The surface this nanobody covers is mostly helical: two stretches of helix and their adjoining loops, where nonpolar side chains mingle with acidic ones. It belongs to an SMI1/KNR4 family protein from Roseovarius indicus.

Target: MTLSRKQLKRVFLDPDAFNNDSLLAIESLLGRRLNDETIEFLRDFNGSEAEFEYSFDLEPGTASSLCRFYSVQDIMKHFDFEVSVAGHTLPIADDGCGNFVYVNPDEGFAVYFQDNDEPRPDLKLAETIGGFLAKLECREYEIPEEILKAAKVTINPDAEKNTSEWRARWRKKLH

Starting nanobody: EVQLVESGGGLVQAGGSLRLSCVASGIKLSLSRLAWYRQPPGNERDWVATIHGENMNYADSVKGRFTVSRDNAKNTLYLQMNSLEPEDTATYYCWDVTNMIWGQGTLVTVSS

Modelled complex:
Amino acid sequence: MTLSRKQLKRVFLDPDAFNNDSLLAIESLLGRRLNDETIEFLRDFNGSEAEFEYSFDLEPGTASSLCRFYSVQDIMKHFDFEVSVAGHTLPIADDGCGNFVYVNPDEGFAVYFQDNDEPRPDLKLAETIGGFLAKLECREYEIPEEILKAAKVTINPDAEKNTSEWRARWRKKLH
Amino acid sequence: EVQLVESGGGLVQAGGSLRLSCVASGIKLSLSRLAWYRQPPGNERDWVATIHGENMNYADSVKGRFTVSRDNAKNTLYLQMNSLEPEDTATYYCWDVTNMIWGQGTLVTVSS
Repeated sequence: MTLSRKQLKRVFLDPDAFNNDSLLAIESLLGRRLNDETIEFLRDFNGSEAEFEYSFDLEPGTASSLCRFYSVQDIMKHFDFEVSVAGHTLPIADDGCGNFVYVNPDEGFAVYFQDNDEPRPDLKLAETIGGFLAKLECREYEIPEEILKAAKVTINPDAEKNTSEWRARWRKKLH
Repeated sequence: EVQLVESGGGLVQAGGSLRLSCVASGIKLSLSRLAWYRQPPGNERDWVATIHGENMNYADSVKGRFTVSRDNAKNTLYLQMNSLEPEDTATYYCWDVTNMIWGQGTLVTVSS
């Protein structure tokens, strides 16, 4: 199943603070200004981590996954040690296997996958960050029911009761 | 205590040159990614140049006119500014990007 942006913000937890100095640091690494969507993505997700892997399709029959987004520190470290992507591009995640997801400001801020283990061109995953986030998939039973309803729910006076019962079941399941 | 102190700003006519210095104490600049930013009057800070190791990058507006360099023995970052234009008028800041530490800035005024 896929999640809305609002739901993703509730499963990718503990983003790092992102202030104007964070933005300036990223732009000085890239030598490029970021668009508003990329700035909002960094504000909402930089350094955030989920409990479960989220998958995304590469080519028919192949997929990769991620469970966290790069912090500003991770991005700086990438530029210090592993700058292998072409030009002035922004790495946003890896799959834990040496492959990277990145945004290319010079190509309309489209999102690409770099597979370092196979000799092939980088694969465009989406035309925008929003499009990439919308393609992230997880299993429904890994997501708390309250979060699944967050994008469509009017405030329910009994939400605390339902949430408590659901969280108790969720925590037990994770152990 | 960590400090970055810029100097070398002043008034210069268009077409002239200036060399800015940023002296660091409490850190080794050789270990950091360093940048120059400038803030024109009434505007946001704009990226000018970055140096890390032996790699230098420049904003398009200054490429070919400005040169960033570092003297590790003096723990000093430099910005050589040539062919200055009135649009280069700004307060110039050095920044240790790795440690997120700004200098206090030095004013450059370019008159026509």

All structures and binding effects here are computed, and none is measured. Numbering is sequential along each chain, following no antibody scheme. Each mutant is compared with the parent, the best design so far.

Problem. Binder Arg33, in CDR1, rests against target Leu29 and forms a salt bridge with Asp80. Does lysine in place of Arg33 bring stronger binding?

Solution. Yes, stronger binding is predicted, and this mutant becomes the parent. Lysine keeps both contacts, adds packing against target Phe79 and Asp80, and hydrogen-bonds to the Met76 backbone. Its slimmer tip probably fits better.

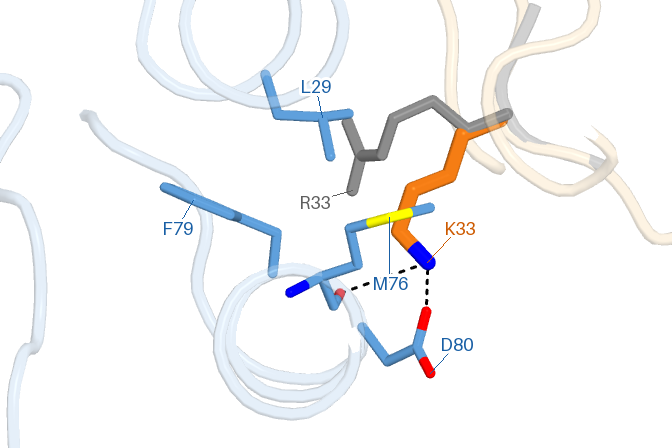
Lysine (orange) in place of Arg33 (gray), with target Leu29, Met76, Phe79 and Asp80 (blue). Dashes in these pictures mark polar contacts in a single prediction; a bond that most other predictions lack is treated as absent in the text.

Problem. Binder Val97, in CDR3, lies against target Ala25 and Leu29. In which direction does methionine in place of Val97 push binding?

Solution. Downward, by prediction. Methionine touches the same pair, but binder Lys33 trades target Phe79 for Met76, suggesting that the longer chain disturbs its neighbors.

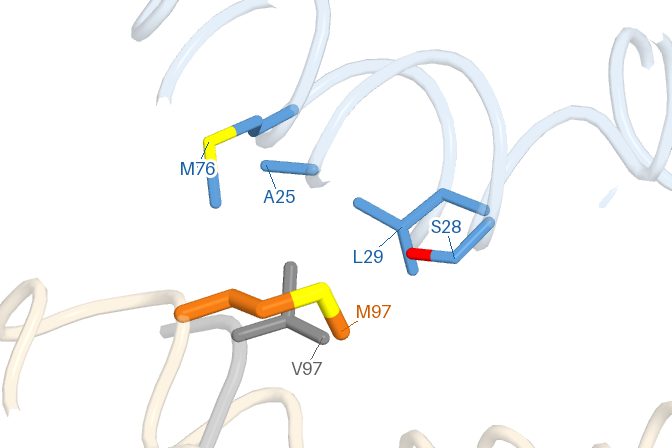
Methionine in place of Val97, with target Ala25, Ser28, Leu29 and Met76.

Problem. Say whether threonine in place of Val97, at that same Ala25 and Leu29 patch of the target, hurts or helps.

Solution. It hurts predicted binding badly, leaving no reliable docked arrangement. Threonine has nearly valine's shape, so the likely cost is a hydroxyl against nonpolar surface.

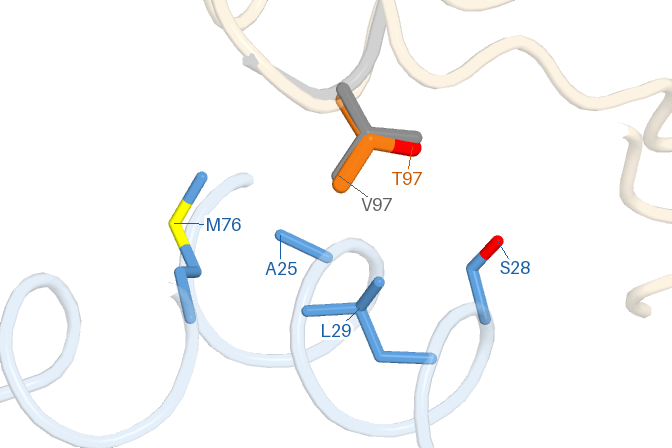
Threonine in place of Val97, with target Ala25, Ser28, Leu29 and Met76.

Problem. Binder Thr50, in CDR2, nestles against target Ser28 and hydrogen-bonds to its backbone. Sort asparagine in place of Thr50: stronger binder, weaker binder or no change?

Solution. A much weaker binder is predicted, with no trustworthy placement. An amide can hydrogen-bond, but may be too bulky this close to the helix.

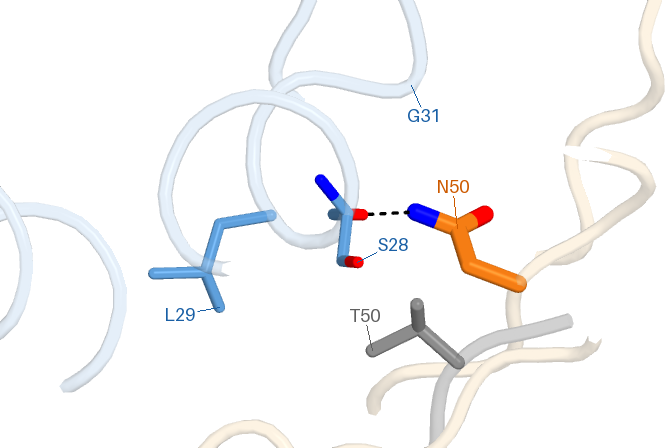
Asparagine in place of Thr50, with target Ser28, Leu29 and Gly31.

Problem. Binder Thr98, in CDR3, only grazes target Met76. True or false: with phenylalanine in place of Thr98, the nanobody binds less well.

Solution. True, far less well in the prediction, and no convincing complex emerges. So slight an original contact does not explain the loss.

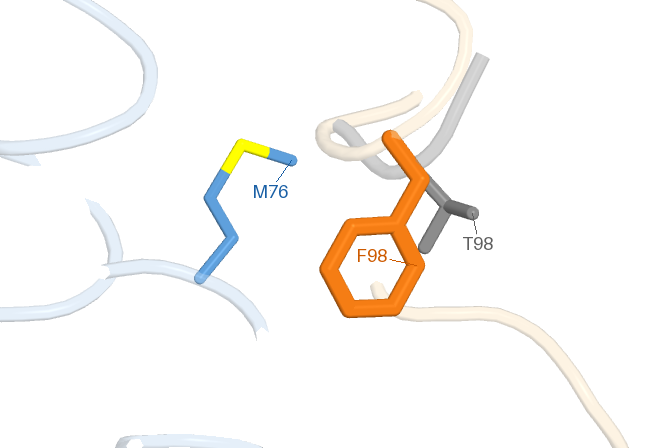
Phenylalanine in place of Thr98, with target Met76.

Problem. Would lysine in place of Thr50, the binder's hydrogen-bond partner for target Ser28, make a stronger or weaker candidate?

Solution. Far weaker, the prediction suggests, with no settled binding position. A long, charged chain probably cannot fit where a short hydroxyl meets the backbone.

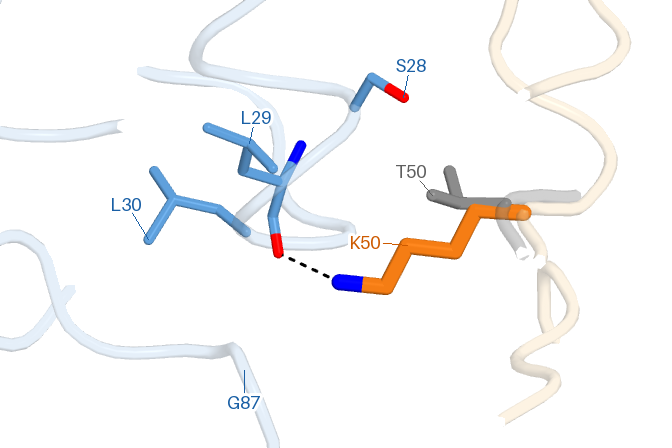
Lysine in place of Thr50, with target Ser28, Leu29, Leu30 and Gly87.

Problem. Binder Lys33 contacts target Leu29, Met76 and Phe79 and pairs with Asp80. Does isoleucine in place of Lys33 strengthen binding?

Solution. Yes, predicted binding improves, and this mutant becomes the parent. Isoleucine keeps only the Leu29 contact, and binder Val97 loses its own hold on that residue. Fewer contacts can still be better: this largely nonpolar spot may prefer a compact hydrocarbon to a charge that must shed water.

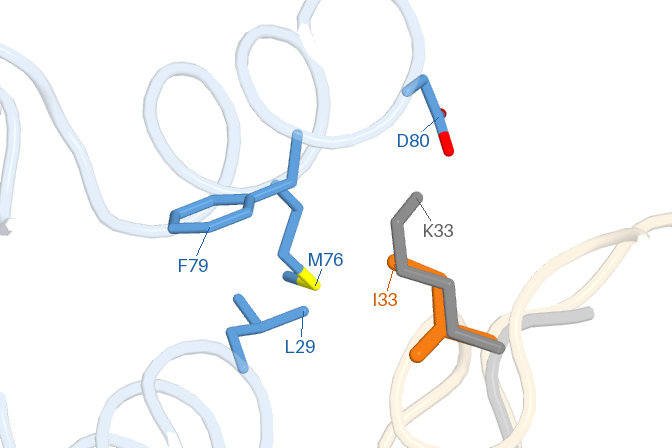
Isoleucine in place of Lys33, with target Leu29, Met76, Phe79 and Asp80.

Problem. Binder Trp95, in CDR3, spans target Asp21, Leu24 and Ala25. Which way does asparagine in place of Trp95 move binding?

Solution. Sharply downward in the prediction, with no dependable docking. A small polar amide presumably cannot replace a broad ring covering a turn of helix.

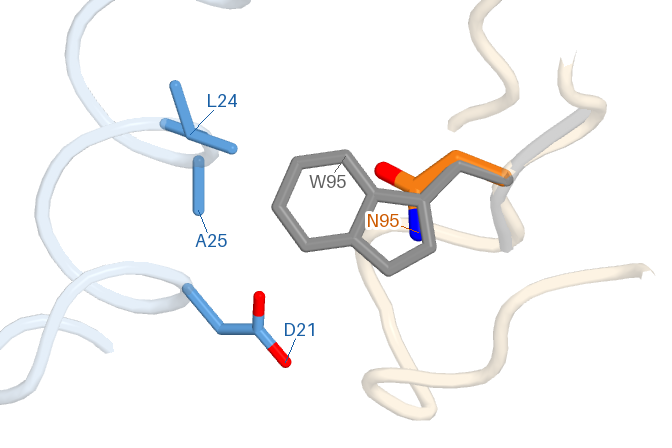
Asparagine in place of Trp95, laid onto the parent's pose, with target Asp21, Leu24 and Ala25.

Problem. Binder Asn57, in CDR2, brushes target Leu30, Gly31 and His88. Does serine in place of Asn57 hurt or help?

Solution. Neither; predicted binding is about the same, and the parent stays. Serine makes no lasting contact, so asparagine was probably contributing little.

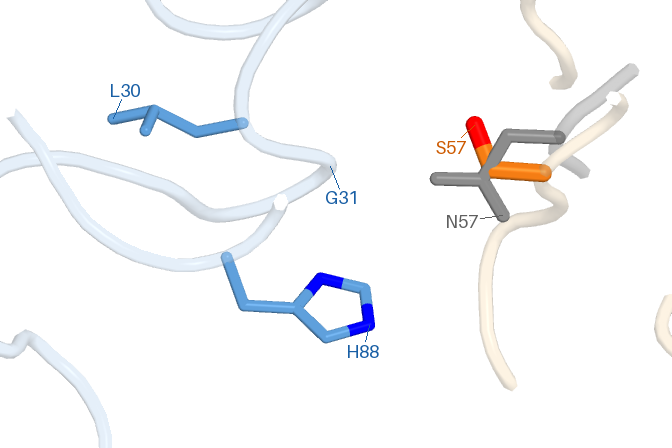
Serine in place of Asn57, with target Leu30, Gly31 and His88.

Problem. Binder Val97 now rests on target Ala25 alone. Where does leucine in place of Val97 belong: stronger, weaker or unchanged?

Solution. Much weaker, by prediction, with no credible bound arrangement. Taken with methionine and threonine, this suggests that the site needs both valine's compactness and its nonpolar character.

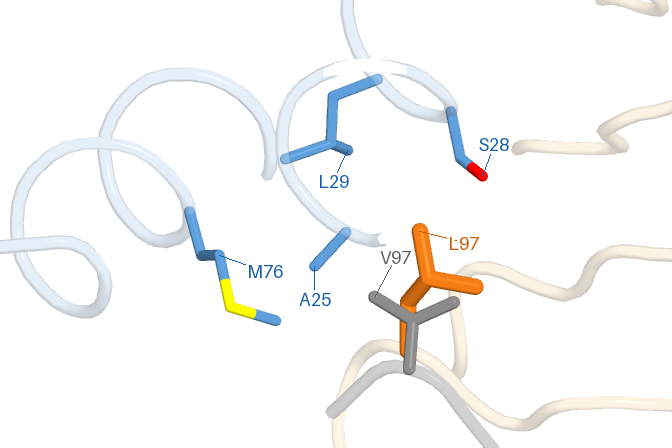
Leucine in place of Val97, with target Ala25, Ser28, Leu29 and Met76.

Problem. Binder Thr98 still just skims target Met76. True or false: tryptophan in place of Thr98 binds less well than the parent.

Solution. True, predicted binding weakens. The ring packs against target Met76 and Lys77, but binder Trp95 loses Leu24 and Ala25, and binder Asn55 loses Val83. New contact at the edge seems to cost packing elsewhere.

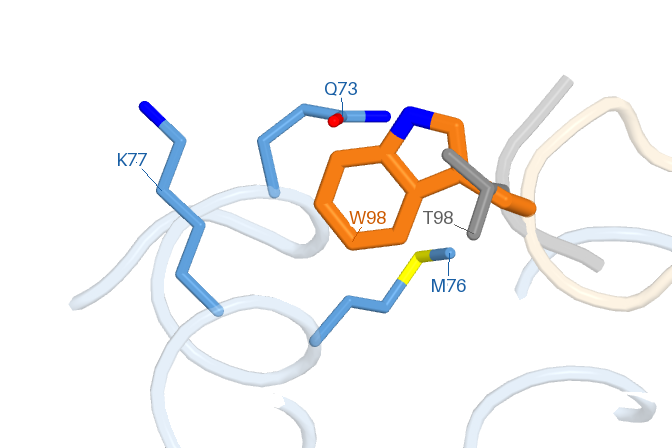
Tryptophan in place of Thr98, with target Gln73, Met76 and Lys77.

Problem. Binder Asn55, in CDR2, leans on target Val83. Would valine in place of Asn55 be a stronger or weaker candidate?

Solution. Neither; it is predicted to be about equivalent, and is not kept. Valine also touches Val83, perhaps too peripherally for polarity to matter.

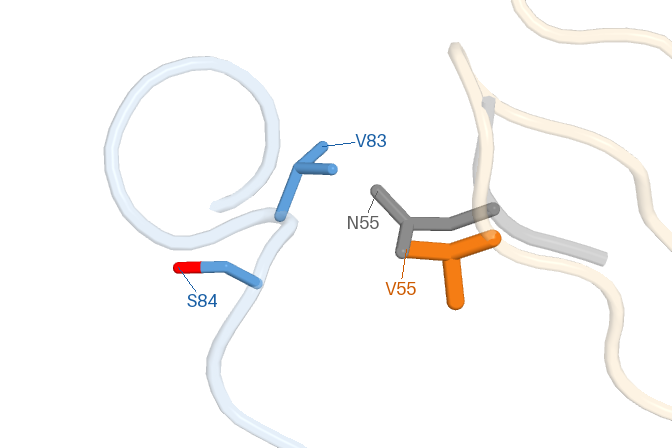
Valine in place of Asn55, with target Val83 and Ser84.

Problem. In CDR2, binder His52 hydrogen-bonds to target Asp80 and packs against it and Val83, while binder Asn57 brushes Leu30, Gly31 and His88. Do isoleucine in place of His52 and lysine in place of Asn57 together strengthen binding?

Solution. Yes, far stronger binding is predicted, and this mutant becomes the parent. Ile52 packs against target Phe79, while Lys57 lies along Gly87 and hydrogen-bonds to the backbones of Leu29 and Gly87. Binder Asn55 loses Val83. Nonpolar packing and a longer reach to backbone carbonyls could each help, but neither change is tested alone.

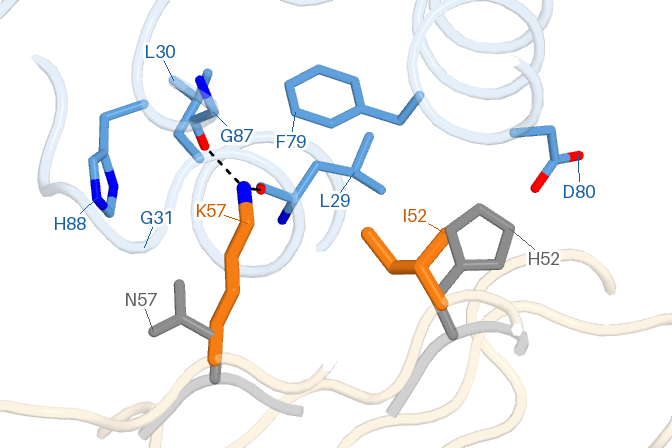
Isoleucine in place of His52 and lysine in place of Asn57, with target Leu29, Phe79, Asp80 and Gly87.

Problem. Binder Thr98 now lightly touches target Gln73 and Met76. In which direction does valine in place of Thr98 shift binding?

Solution. Downward, by prediction. Valine grazes only Met76, and binder Ile33 loses the contact it makes with that residue in the parent. Since phenylalanine and tryptophan also fare worse, threonine's hydroxyl may suit this edge.

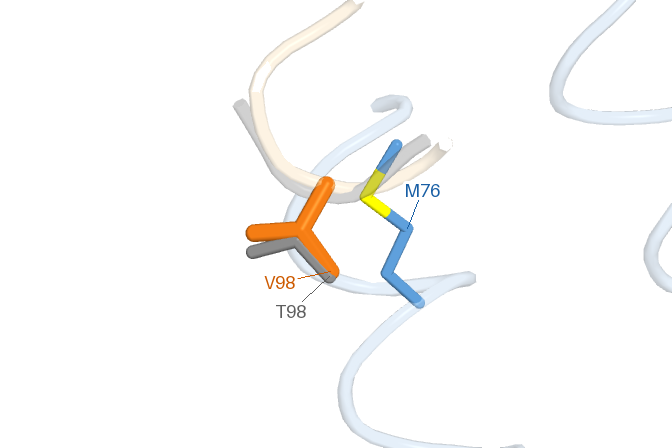
Valine in place of Thr98, with target Met76.

Problem. Binder Thr50 still packs against and hydrogen-bonds to target Ser28. Say whether serine in place of Thr50 hurts or helps.

Solution. Neither; predicted binding roughly matches the parent, which stays. Serine loses the packing but keeps the backbone hydrogen bond. A short hydroxyl-bearing side chain, which neither asparagine nor lysine offers, appears to be what counts.

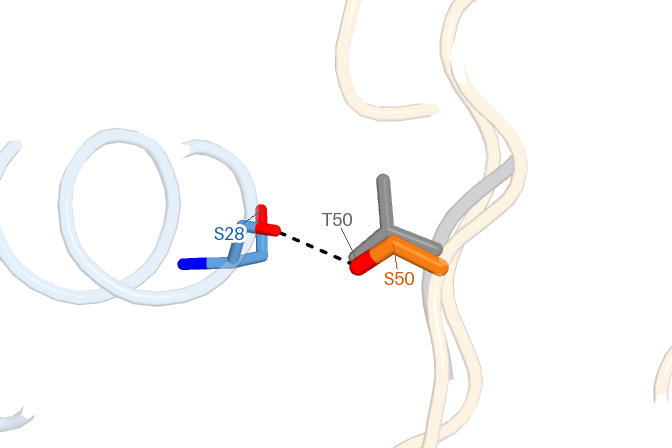
Serine in place of Thr50, with target Ser28.

Problem. Binder Lys57 bridges the backbones of target Leu29 and Gly87. Sort arginine in place of Lys57: stronger, weaker or unchanged?

Solution. Essentially unchanged in the prediction, so lysine stays. Arginine loses the packing against Gly87 but makes both hydrogen bonds, suggesting that either long, positive donor serves.

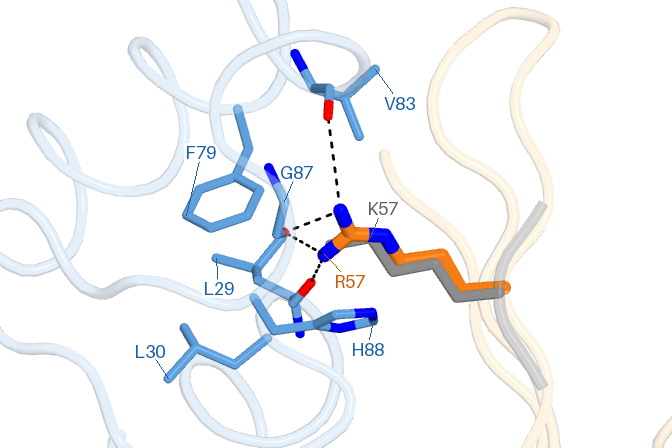
Arginine in place of Lys57, with target Leu29, Gly87 and His88.

The best design carries Ile33, Ile52 and Lys57. It is predicted to bind far better than the starting nanobody, with a confidently modelled interface.

Final nanobody: EVQLVESGGGLVQAGGSLRLSCVASGIKLSLSILAWYRQPPGNERDWVATIIGENMKYADSVKGRFTVSRDNAKNTLYLQMNSLEPEDTATYYCWDVTNMIWGQGTLVTVSS

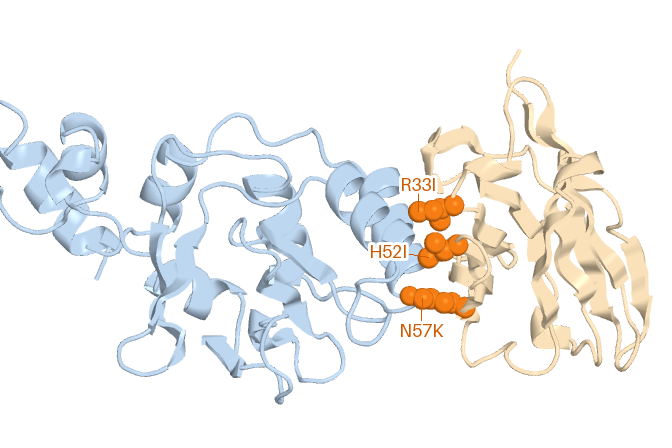
The whole final complex, with the target pale blue, the binder pale orange and side chains that differ from the start as orange spheres.

What does this target want? The predictions favor close cover of its helix from Asp21 to Leu29, with the binder's large Trp95 over Asp21, Leu24 and Ala25 and its small, nonpolar Val97 on Ala25. Binder Tyr37, Trp47, Met100 and Trp102 complete that cover, though none is varied here. Binder position 50 needs threonine or serine for the target's Ser28 backbone.

They also favor binder Ile33 against target Leu29 and Met76 and, as a pair, Ile52 against Phe79 with lysine or arginine at 57 reaching the Leu29 and Gly87 backbones. Polar bonds to target Asp80 appear dispensable, and binder position 55 tolerates valine. The changes to avoid are enlarging binder position 50 or 97, making 97 polar, swapping Trp95 for a small polar residue, and replacing Thr98 with a hydrophobic one.